Shaping a minibinder for a Chitinimonas tetratricopeptide repeat protein

The target is a tetratricopeptide repeat protein from Chitinimonas, possibly a single domain of it: MGPWPGAAAVGEPLSSDTIRLLTEIGFAAAGRGLMAEAETIFSGLALLRPEAAFPYIGLAITRLNAGQPDEAVRVLERDGLSRCPGNIEIRVFLGLALRLARRGSESDKILLAVLAEAADHDAARLARALLGSP

The starting binder is: MSDDDDDDDAREGVREFDRFVRENEDAIRRKLKKNPIAAILLLVALLTSALSGRRGGRGRFRFFIDLFERLFR

Structure prediction before any mutation:
Amino acid sequence: MGPWPGAAAVGEPLSSDTIRLLTEIGFAAAGRGLMAEAETIFSGLALLRPEAAFPYIGLAITRLNAGQPDEAVRVLERDGLSRCPGNIEIRVFLGLALRLARRGSESDKILLAVLAEAADHDAARLARALLGSP
Amino acid sequence: MSDDDDDDDAREGVREFDRFVRENEDAIRRKLKKNPIAAILLLVALLTSALSGRRGGRGRFRFFIDLFERLFR
Repeated sequence: MGPWPGAAAVGEPLSSDTIRLLTEIGFAAAGRGLMAEAETIFSGLALLRPEAAFPYIGLAITRLNAGQPDEAVRVLERDGLSRCPGNIEIRVFLGLALRLARRGSESDKILLAVLAEAADHDAARLARALLGSP
Repeated sequence: MSDDDDDDDAREGVREFDRFVRENEDAIRRKLKKNPIAAILLLVALLTSALSGRRGGRGRFRFFIDLFERLFR
């Protein structure tokens, strides 16, 4: 959910270089505790690339870094999976966020579904680690 | 209201922002390395201004471009 009225400007191409730079800067902001700035960057990317999963993952990581796992769960469920139904990466990060929100039963359910559907996906490594613990 | 005018302004702002990033990528990356907080804040200000559209957005965008040229040459 972006703060900008330009939702209809979806599809204006940003170059791959601009996307990459913005993503790098968004994660740098999140890592430095600049949470509002990270959120602005990833919300802008979500408006400009609404079918891409990475902006919602970036928003969730921003919330997790801010100690707000319930907010990260909401972003991934409400915005991420609405725009990218079934997306494996979003579901794995949702599982992480749920675990950090102390909602382990919900996390296990989602992560086990990911492994049943896409065990060979790169994101399945994180799902296994979260489920296996050691 | 006049949604077409707002959309055109937002598209122009995004194109200008993209052009700025492409033309200045090396300078931005150098600044991110030397002073990451300043680079982050400037890029956020430029993005925000570009997405705001017609009213204050273009003026603010130009202001932040001028600031970039002054501080990050």

All structures and binding effects here come from computation, and none is an experimental finding.

1. What happens with arginine in place of Leu43, in the binder's second helix? The starting design, our first reference, has no reliable placement on the target, so the leucine has no known partners. The variant ranks lower and is dropped. It cannot be placed reliably either, leaving no contacts to explain the result.

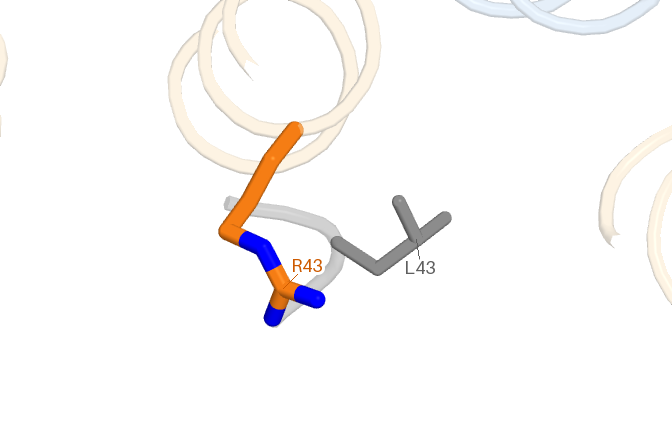
Arginine in place of Leu43, with the old binder overlaid on the new pose and no target residue near enough to draw; close-ups show old side chains in gray, new ones in orange and target residues in blue. Here and below, any dashes link polar atoms that lie close in one sampled model; a bond that most other predictions lack is treated as absent in the text.

2. What about phenylalanine in place of Leu47, one turn along? This leucine also lacks defined partners. Predicted binding is stronger, and the variant becomes the reference. The binder now has a settled position, with its ring against the target's Leu22, Ile41, Gly44 and Leu48. Glycine has no side chain, so it probably leaves a greasy hollow that the ring fills.

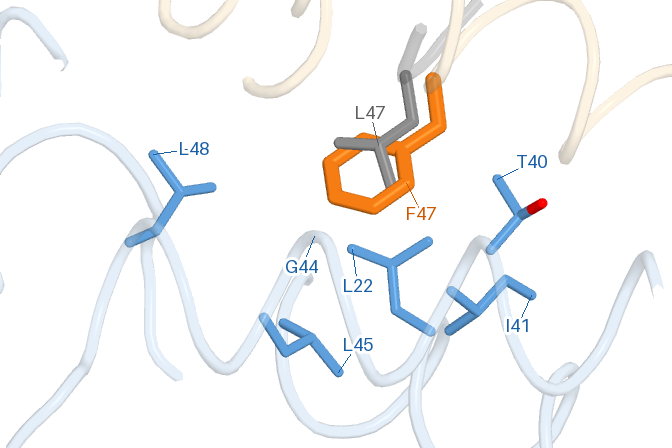
Phenylalanine in place of Leu47, with target Leu22, Ile41, Gly44 and Leu48.

3. How does the binder fare with alanine in place of Val14 and valine in place of Ile65? Val14, in the first helix, rests on the target's Pro13, Leu14 and Leu48, while Ile65, in the third, has no lasting partner. The pair is predicted to bind more tightly and is kept. Ala14 retains those neighbors; binder Leu51 reaches target Gly44, and binder Arg29 leaves target Leu21. A smaller residue at 14 may let the helices settle, but neither replacement is tested alone.

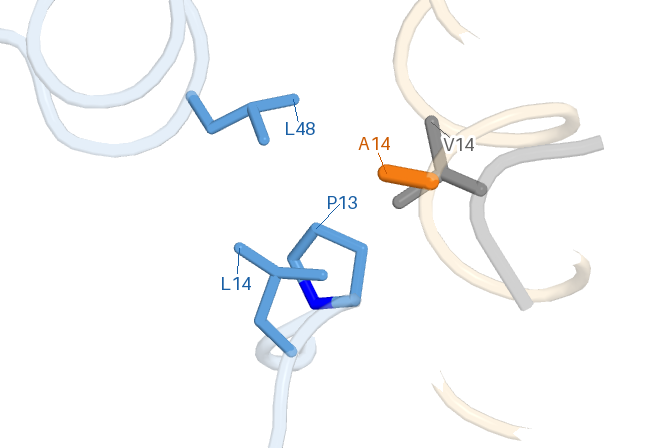
Alanine in place of Val14, with target Pro13, Leu14 and Leu48.

4. Does glutamine in place of Arg22 matter? This first-helix arginine only grazes the target's Ser15 and Thr18. Predicted binding is about the same, so the reference stays. Glutamine forms hydrogen bonds to both, and binder Arg29 returns to target Leu21. Such bonds may gain little because they displace equally good ones to water.

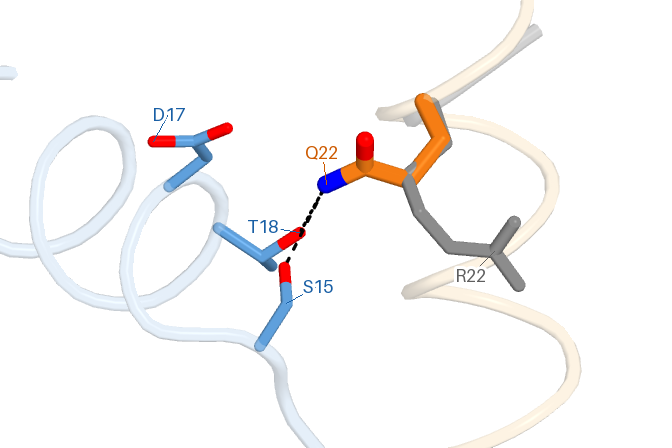
Glutamine in place of Arg22, with target Ser15, Asp17 and Thr18.

5. What does glutamate in place of Ile40 do? The isoleucine, on the second helix, nestles among the target's Ile25, Ala28, Ala29 and Leu34. The variant is predicted to bind far more weakly and is discarded. Glutamate keeps Ile25 and forms a salt bridge with target Arg32, but loses the other partners. The charge pair apparently cannot repay the lost hydrophobic packing.

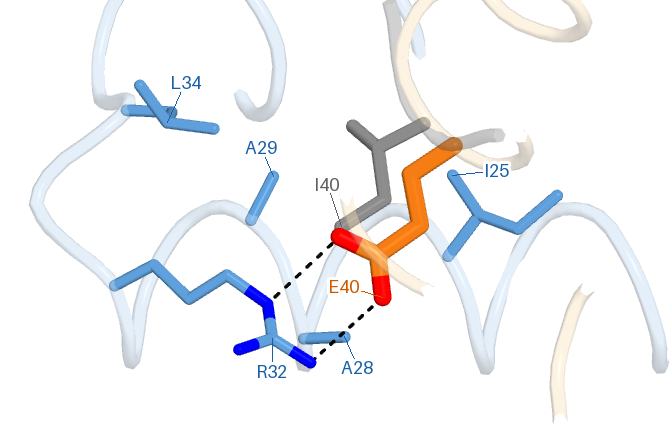
Glutamate in place of Ile40, with target Ile25, Ala28, Ala29, Arg32 and Leu34.

6. And alanine in place of Val44? The valine sits mid-helix against the target's Glu37, Thr40 and Ile41. The ranking hardly moves, and valine stays. Alanine gives up Thr40, while binder Thr48 picks it up and binder Phe47 reaches target Leu45, which may offset the loss.

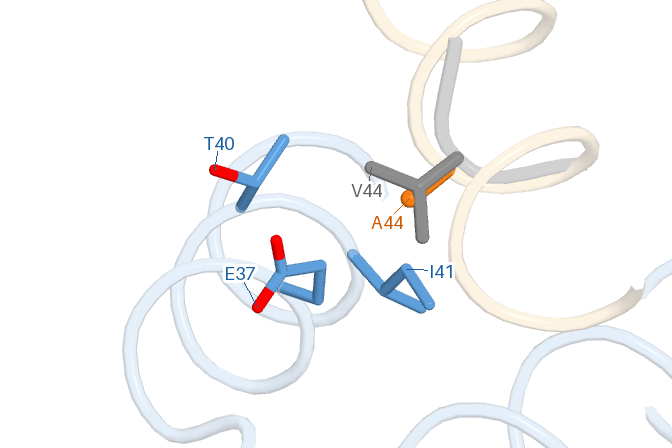
Alanine in place of Val44, with target Glu37, Thr40 and Ile41.

7. What comes of methionine in place of Arg11, with histidine in place of both Asp18 and Leu41? Arg11 lies on the target's Pro13, and Leu41 on its Glu37. Asp18 touches target Leu14 and hydrogen-bonds to Thr18 and to Ser15, including its backbone. Predicted binding is much weaker, and the reference holds. The variant has no dependable pose. Losing the aspartate's hydrogen bonds is a plausible cause, though the combination obscures each replacement's share.

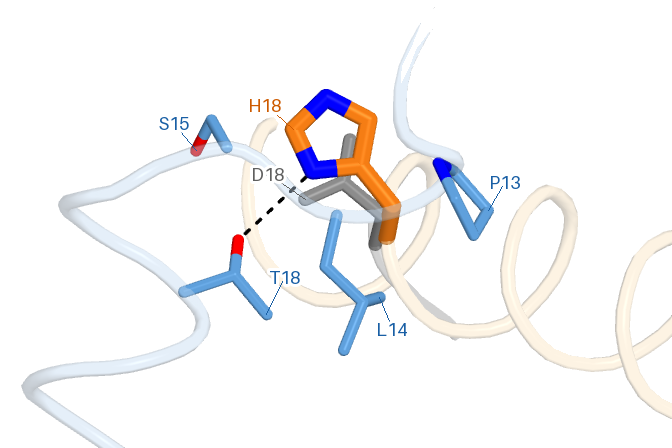
Histidine in place of Asp18, with target Pro13, Leu14, Ser15 and Thr18.

8. How about phenylalanine in place of Asp18, glutamine in place of Arg22 and arginine in place of Phe47? Asp18 bonds to the target's Ser15 and Thr18, Arg22 skims them, and Phe47 occupies the hollow at target Gly44. This variant ranks far lower and is set aside. Again, no clear binding position emerges. Glutamine alone was neutral, so suspicion falls on the other replacements: one removes hydrogen bonds, and the other brings charge to an oily site.

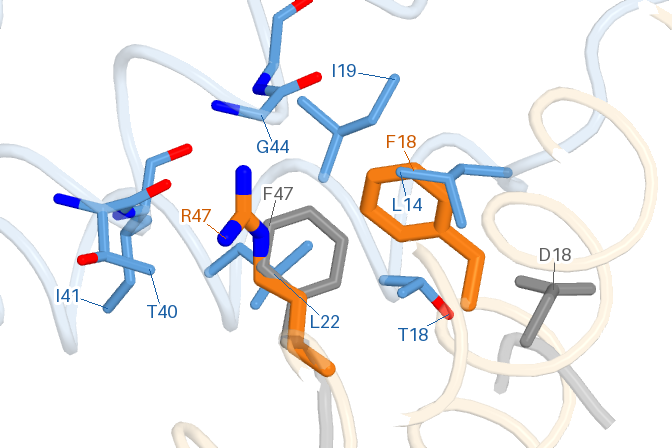
Arginine in place of Phe47 and phenylalanine in place of Asp18, overlaid on the earlier design's pose, with target Leu14, Thr18, Leu22, Ile41 and Gly44.

9. What is the effect of methionine in place of Phe47? The ring contacts the target's Leu22, Ile41, Gly44 and Leu48. Predicted binding is far weaker, so phenylalanine remains. Methionine keeps Leu22 and Gly44 and reaches target Trp4, but misses Ile41 and Leu48. Binder Ala14 and Arg15 also lose packing, although Arg29 and Ile37 gain some. A slim, flexible chain seems to fill the hollow less well than a flat ring.

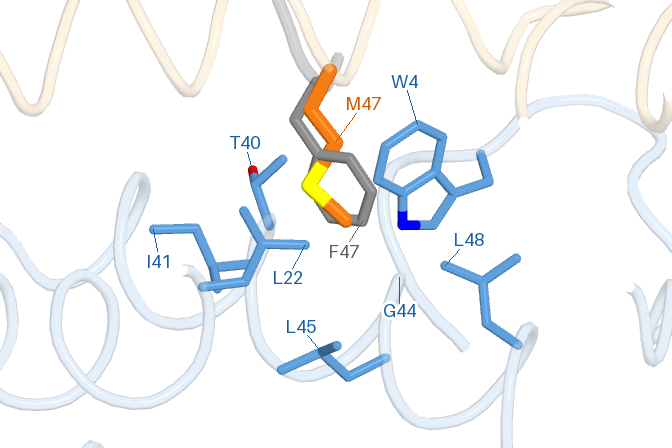
Methionine in place of Phe47, with target Trp4, Leu22, Ile41, Gly44 and Leu48.

10. What follows from glutamate in place of Ala10, glutamine in place of Asp18 and leucine in place of Phe47? Ala10 brushes the target's Leu47 and Leu48, Asp18 holds its Ser15 and Thr18, and Phe47 covers its Gly44. The trio ranks much lower and is not kept. Its placement is uncertain, as it was for the starting design, which also has leucine at 47. That suggests the ring is missed, but the other replacements could contribute.

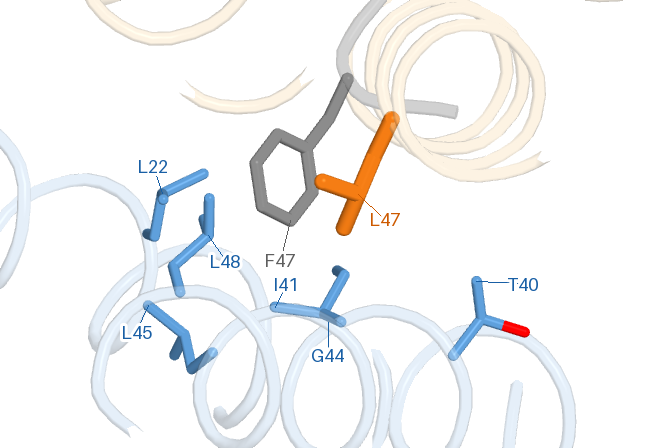
Leucine in place of Phe47, with target Leu22, Ile41, Gly44 and Leu48.

11. Does alanine in place of Thr48 make a difference? This second-helix threonine makes only glancing contact with the target's Thr40. The variant is predicted to bind more tightly and takes over as the reference. The contact remains marginal, so it does not explain the gain. Alanine's greater preference for helices might help steady the stretch carrying binder Phe47.

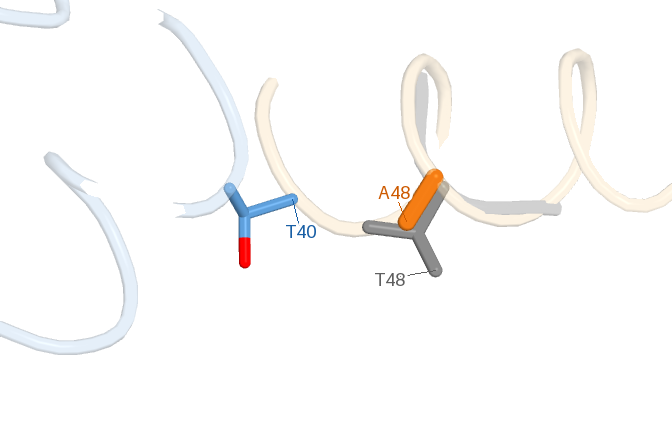
Alanine in place of Thr48, with target Thr40.

12. What about leucine in place of Arg22? The arginine is still at the fringe of the target's Ser15 and Thr18. The two designs rank about level, and arginine stays. Leucine only skims those residues and target Asp17. With charged, polar and hydrophobic residues all faring alike, this position appears to contribute little.

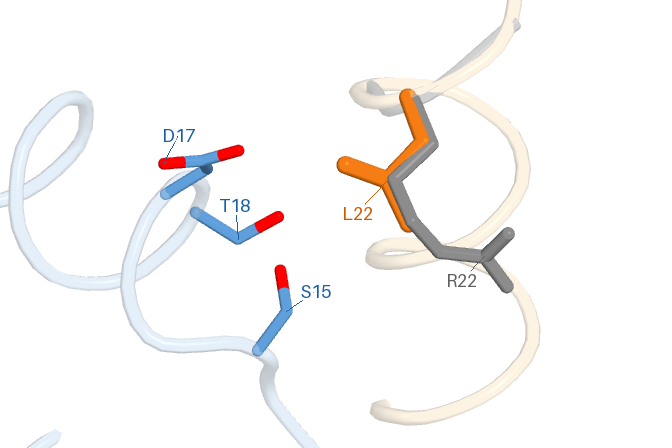
Leucine in place of Arg22, with target Ser15, Asp17 and Thr18.

13. How do threonine in place of Ala10, arginine in place of Ile37 and isoleucine in place of Leu43 work together? Ala10 lightly touches the target's Leu47 and Leu48, Ile37 grazes its Arg32, and Leu43 leans on its Ile25. Predicted binding strengthens, and all three enter the reference. Thr10 and Ile43 keep the same partners, while Arg37 lies against target Leu34, presumably using its hydrocarbon stem. Binder Ile40 also packs against Leu34, and binder Arg29 against target Leu21. The extra packing may explain the gain, but no single replacement can be credited.

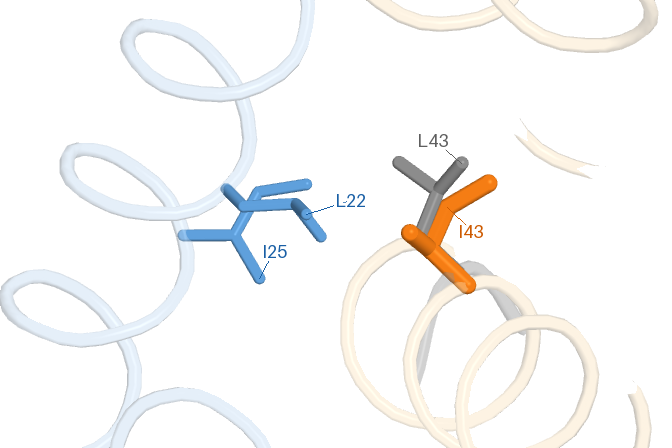
Isoleucine in place of Leu43, with target Leu22 and Ile25.

14. What happens with alanine in place of Leu41? The leucine lies against the target's Glu37. Predicted binding is essentially unchanged, and the reference stands. Alanine loses the contact, but binder Ile40 takes it up, perhaps making the leucine dispensable.

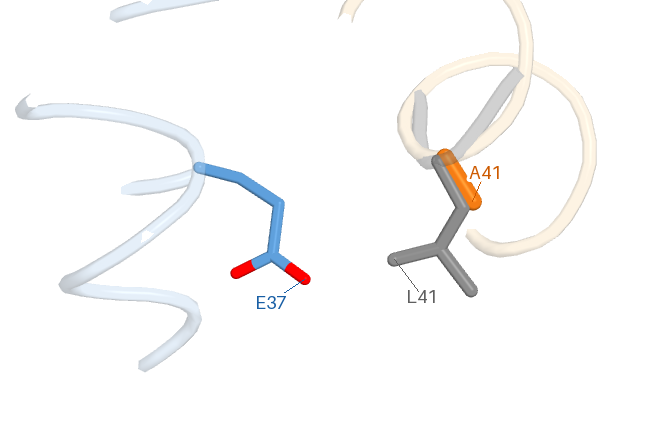
Alanine in place of Leu41, with target Glu37.

15. What of glutamate in place of Lys34, arginine in place of Glu69 and valine in place of Arg73? These lie in the binder's first helix, third helix and tail, none in regular contact with the target. The variant ranks much the same and is not adopted. The new residues make no lasting contact either, which likely explains why the charge changes go unnoticed.

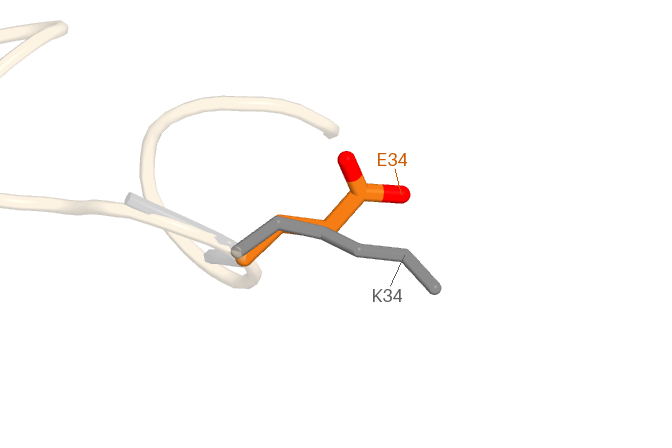
Glutamate in place of Lys34, with no target residue near enough to draw.

16. Does lysine in place of Ala38 change things? The alanine belongs to the second helix but has no consistent target partner. Predicted binding holds steady, and alanine is retained. Lysine finds no partner either, so its length and charge are probably accommodated in water.

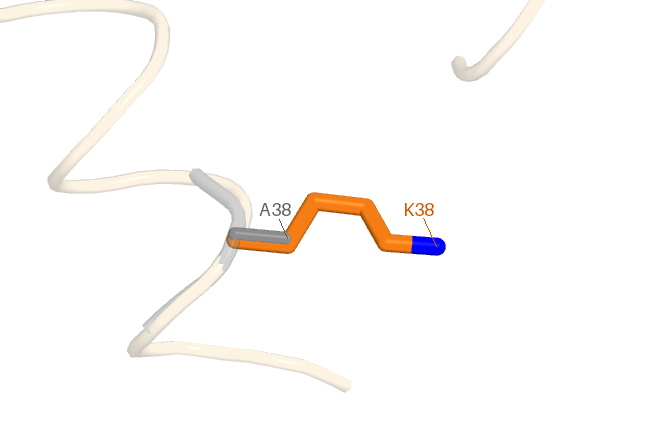
Lysine in place of Ala38, with no target residue close enough to show.

17. How does leucine in place of Val44 fare? The valine meets the target's Glu37, Thr40 and Ile41. The variant is predicted to bind much more weakly and is dropped. Leucine keeps Glu37 and Thr40 but loses Ile41. Since alanine was tolerated earlier, the likely problem is size, with the longer side chain propping the helices apart.

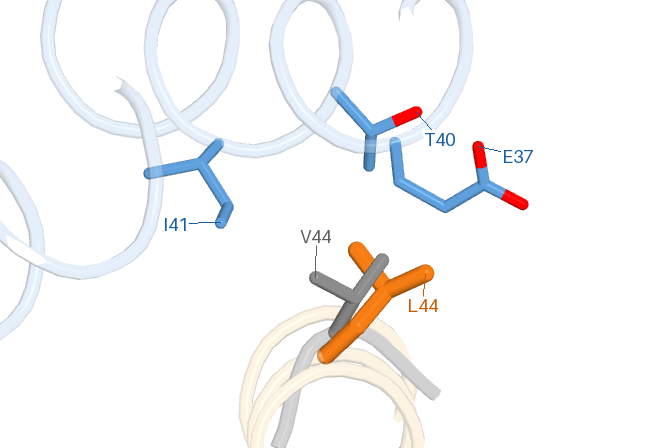
Leucine in place of Val44, with target Glu37, Thr40 and Ile41.

18. What does threonine in place of Ala27 do? This first-helix alanine makes no sustained contact with the target. The ranking is about even, so the reference is unchanged. Threonine stays clear of the target too, and binder Val21 loses its contact with target Leu21 at no evident cost.

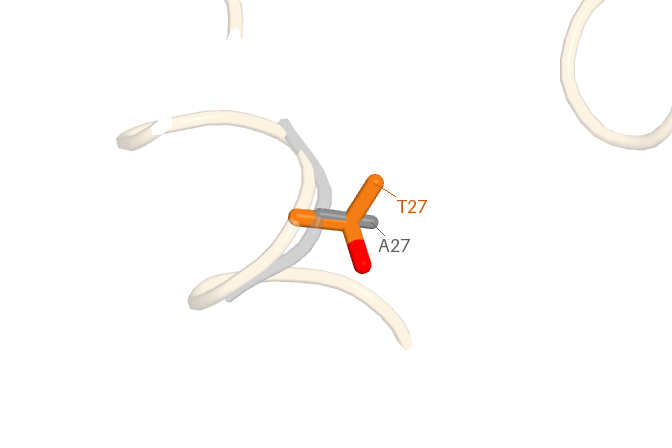
Threonine in place of Ala27, with no target residue within drawing range.

The best design is the reference from round 13, which ranks far above the start and has a confidently modelled interface. It carries Thr10, Ala14, Arg37, Ile43, Phe47, Ala48 and Val65: MSDDDDDDDTREGAREFDRFVRENEDAIRRKLKKNPRAAILLIVALFASALSGRRGGRGRFRFFVDLFERLFR

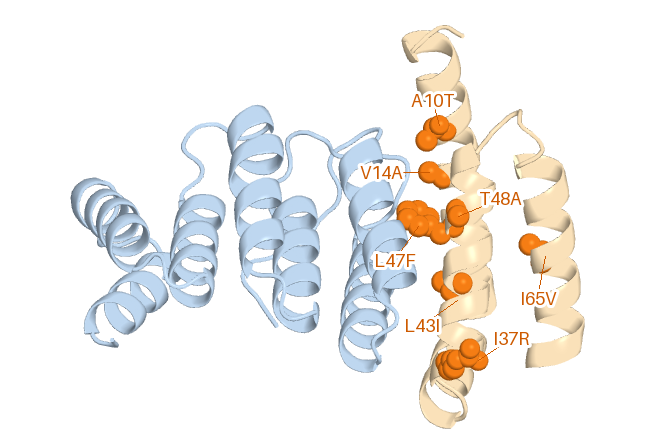
The final complex, with the target in pale blue, the binder in pale orange and side chains that differ from the start as orange spheres.

For this target, the predictions favor a hydrophobic face on the binder's second helix. Position 47 does best with phenylalanine over the target's Gly44, between its Leu22, Ile41 and Leu48; even methionine falls well short. Position 40 suits a nonpolar residue such as isoleucine, beside the target's Ile25, Ala28, Ala29 and Leu34. Position 44 should stay small, as valine or alanine, and alanine beats threonine at 48.

On the first helix, the predictions support keeping Asp18 for its hydrogen bonds to the target's Ser15 and Thr18, although it is only ever replaced alongside other residues. Ala14, Arg37 and Ile43 fit the modelled interface, but each arrives as part of a group. Binder positions 22, 27, 34, 38, 69 and 73 appear tolerant, and 41 accepts alanine. The changes to avoid are losing the ring at 47, adding bulk at 44 and putting a charge at 40, even one that forms a salt bridge.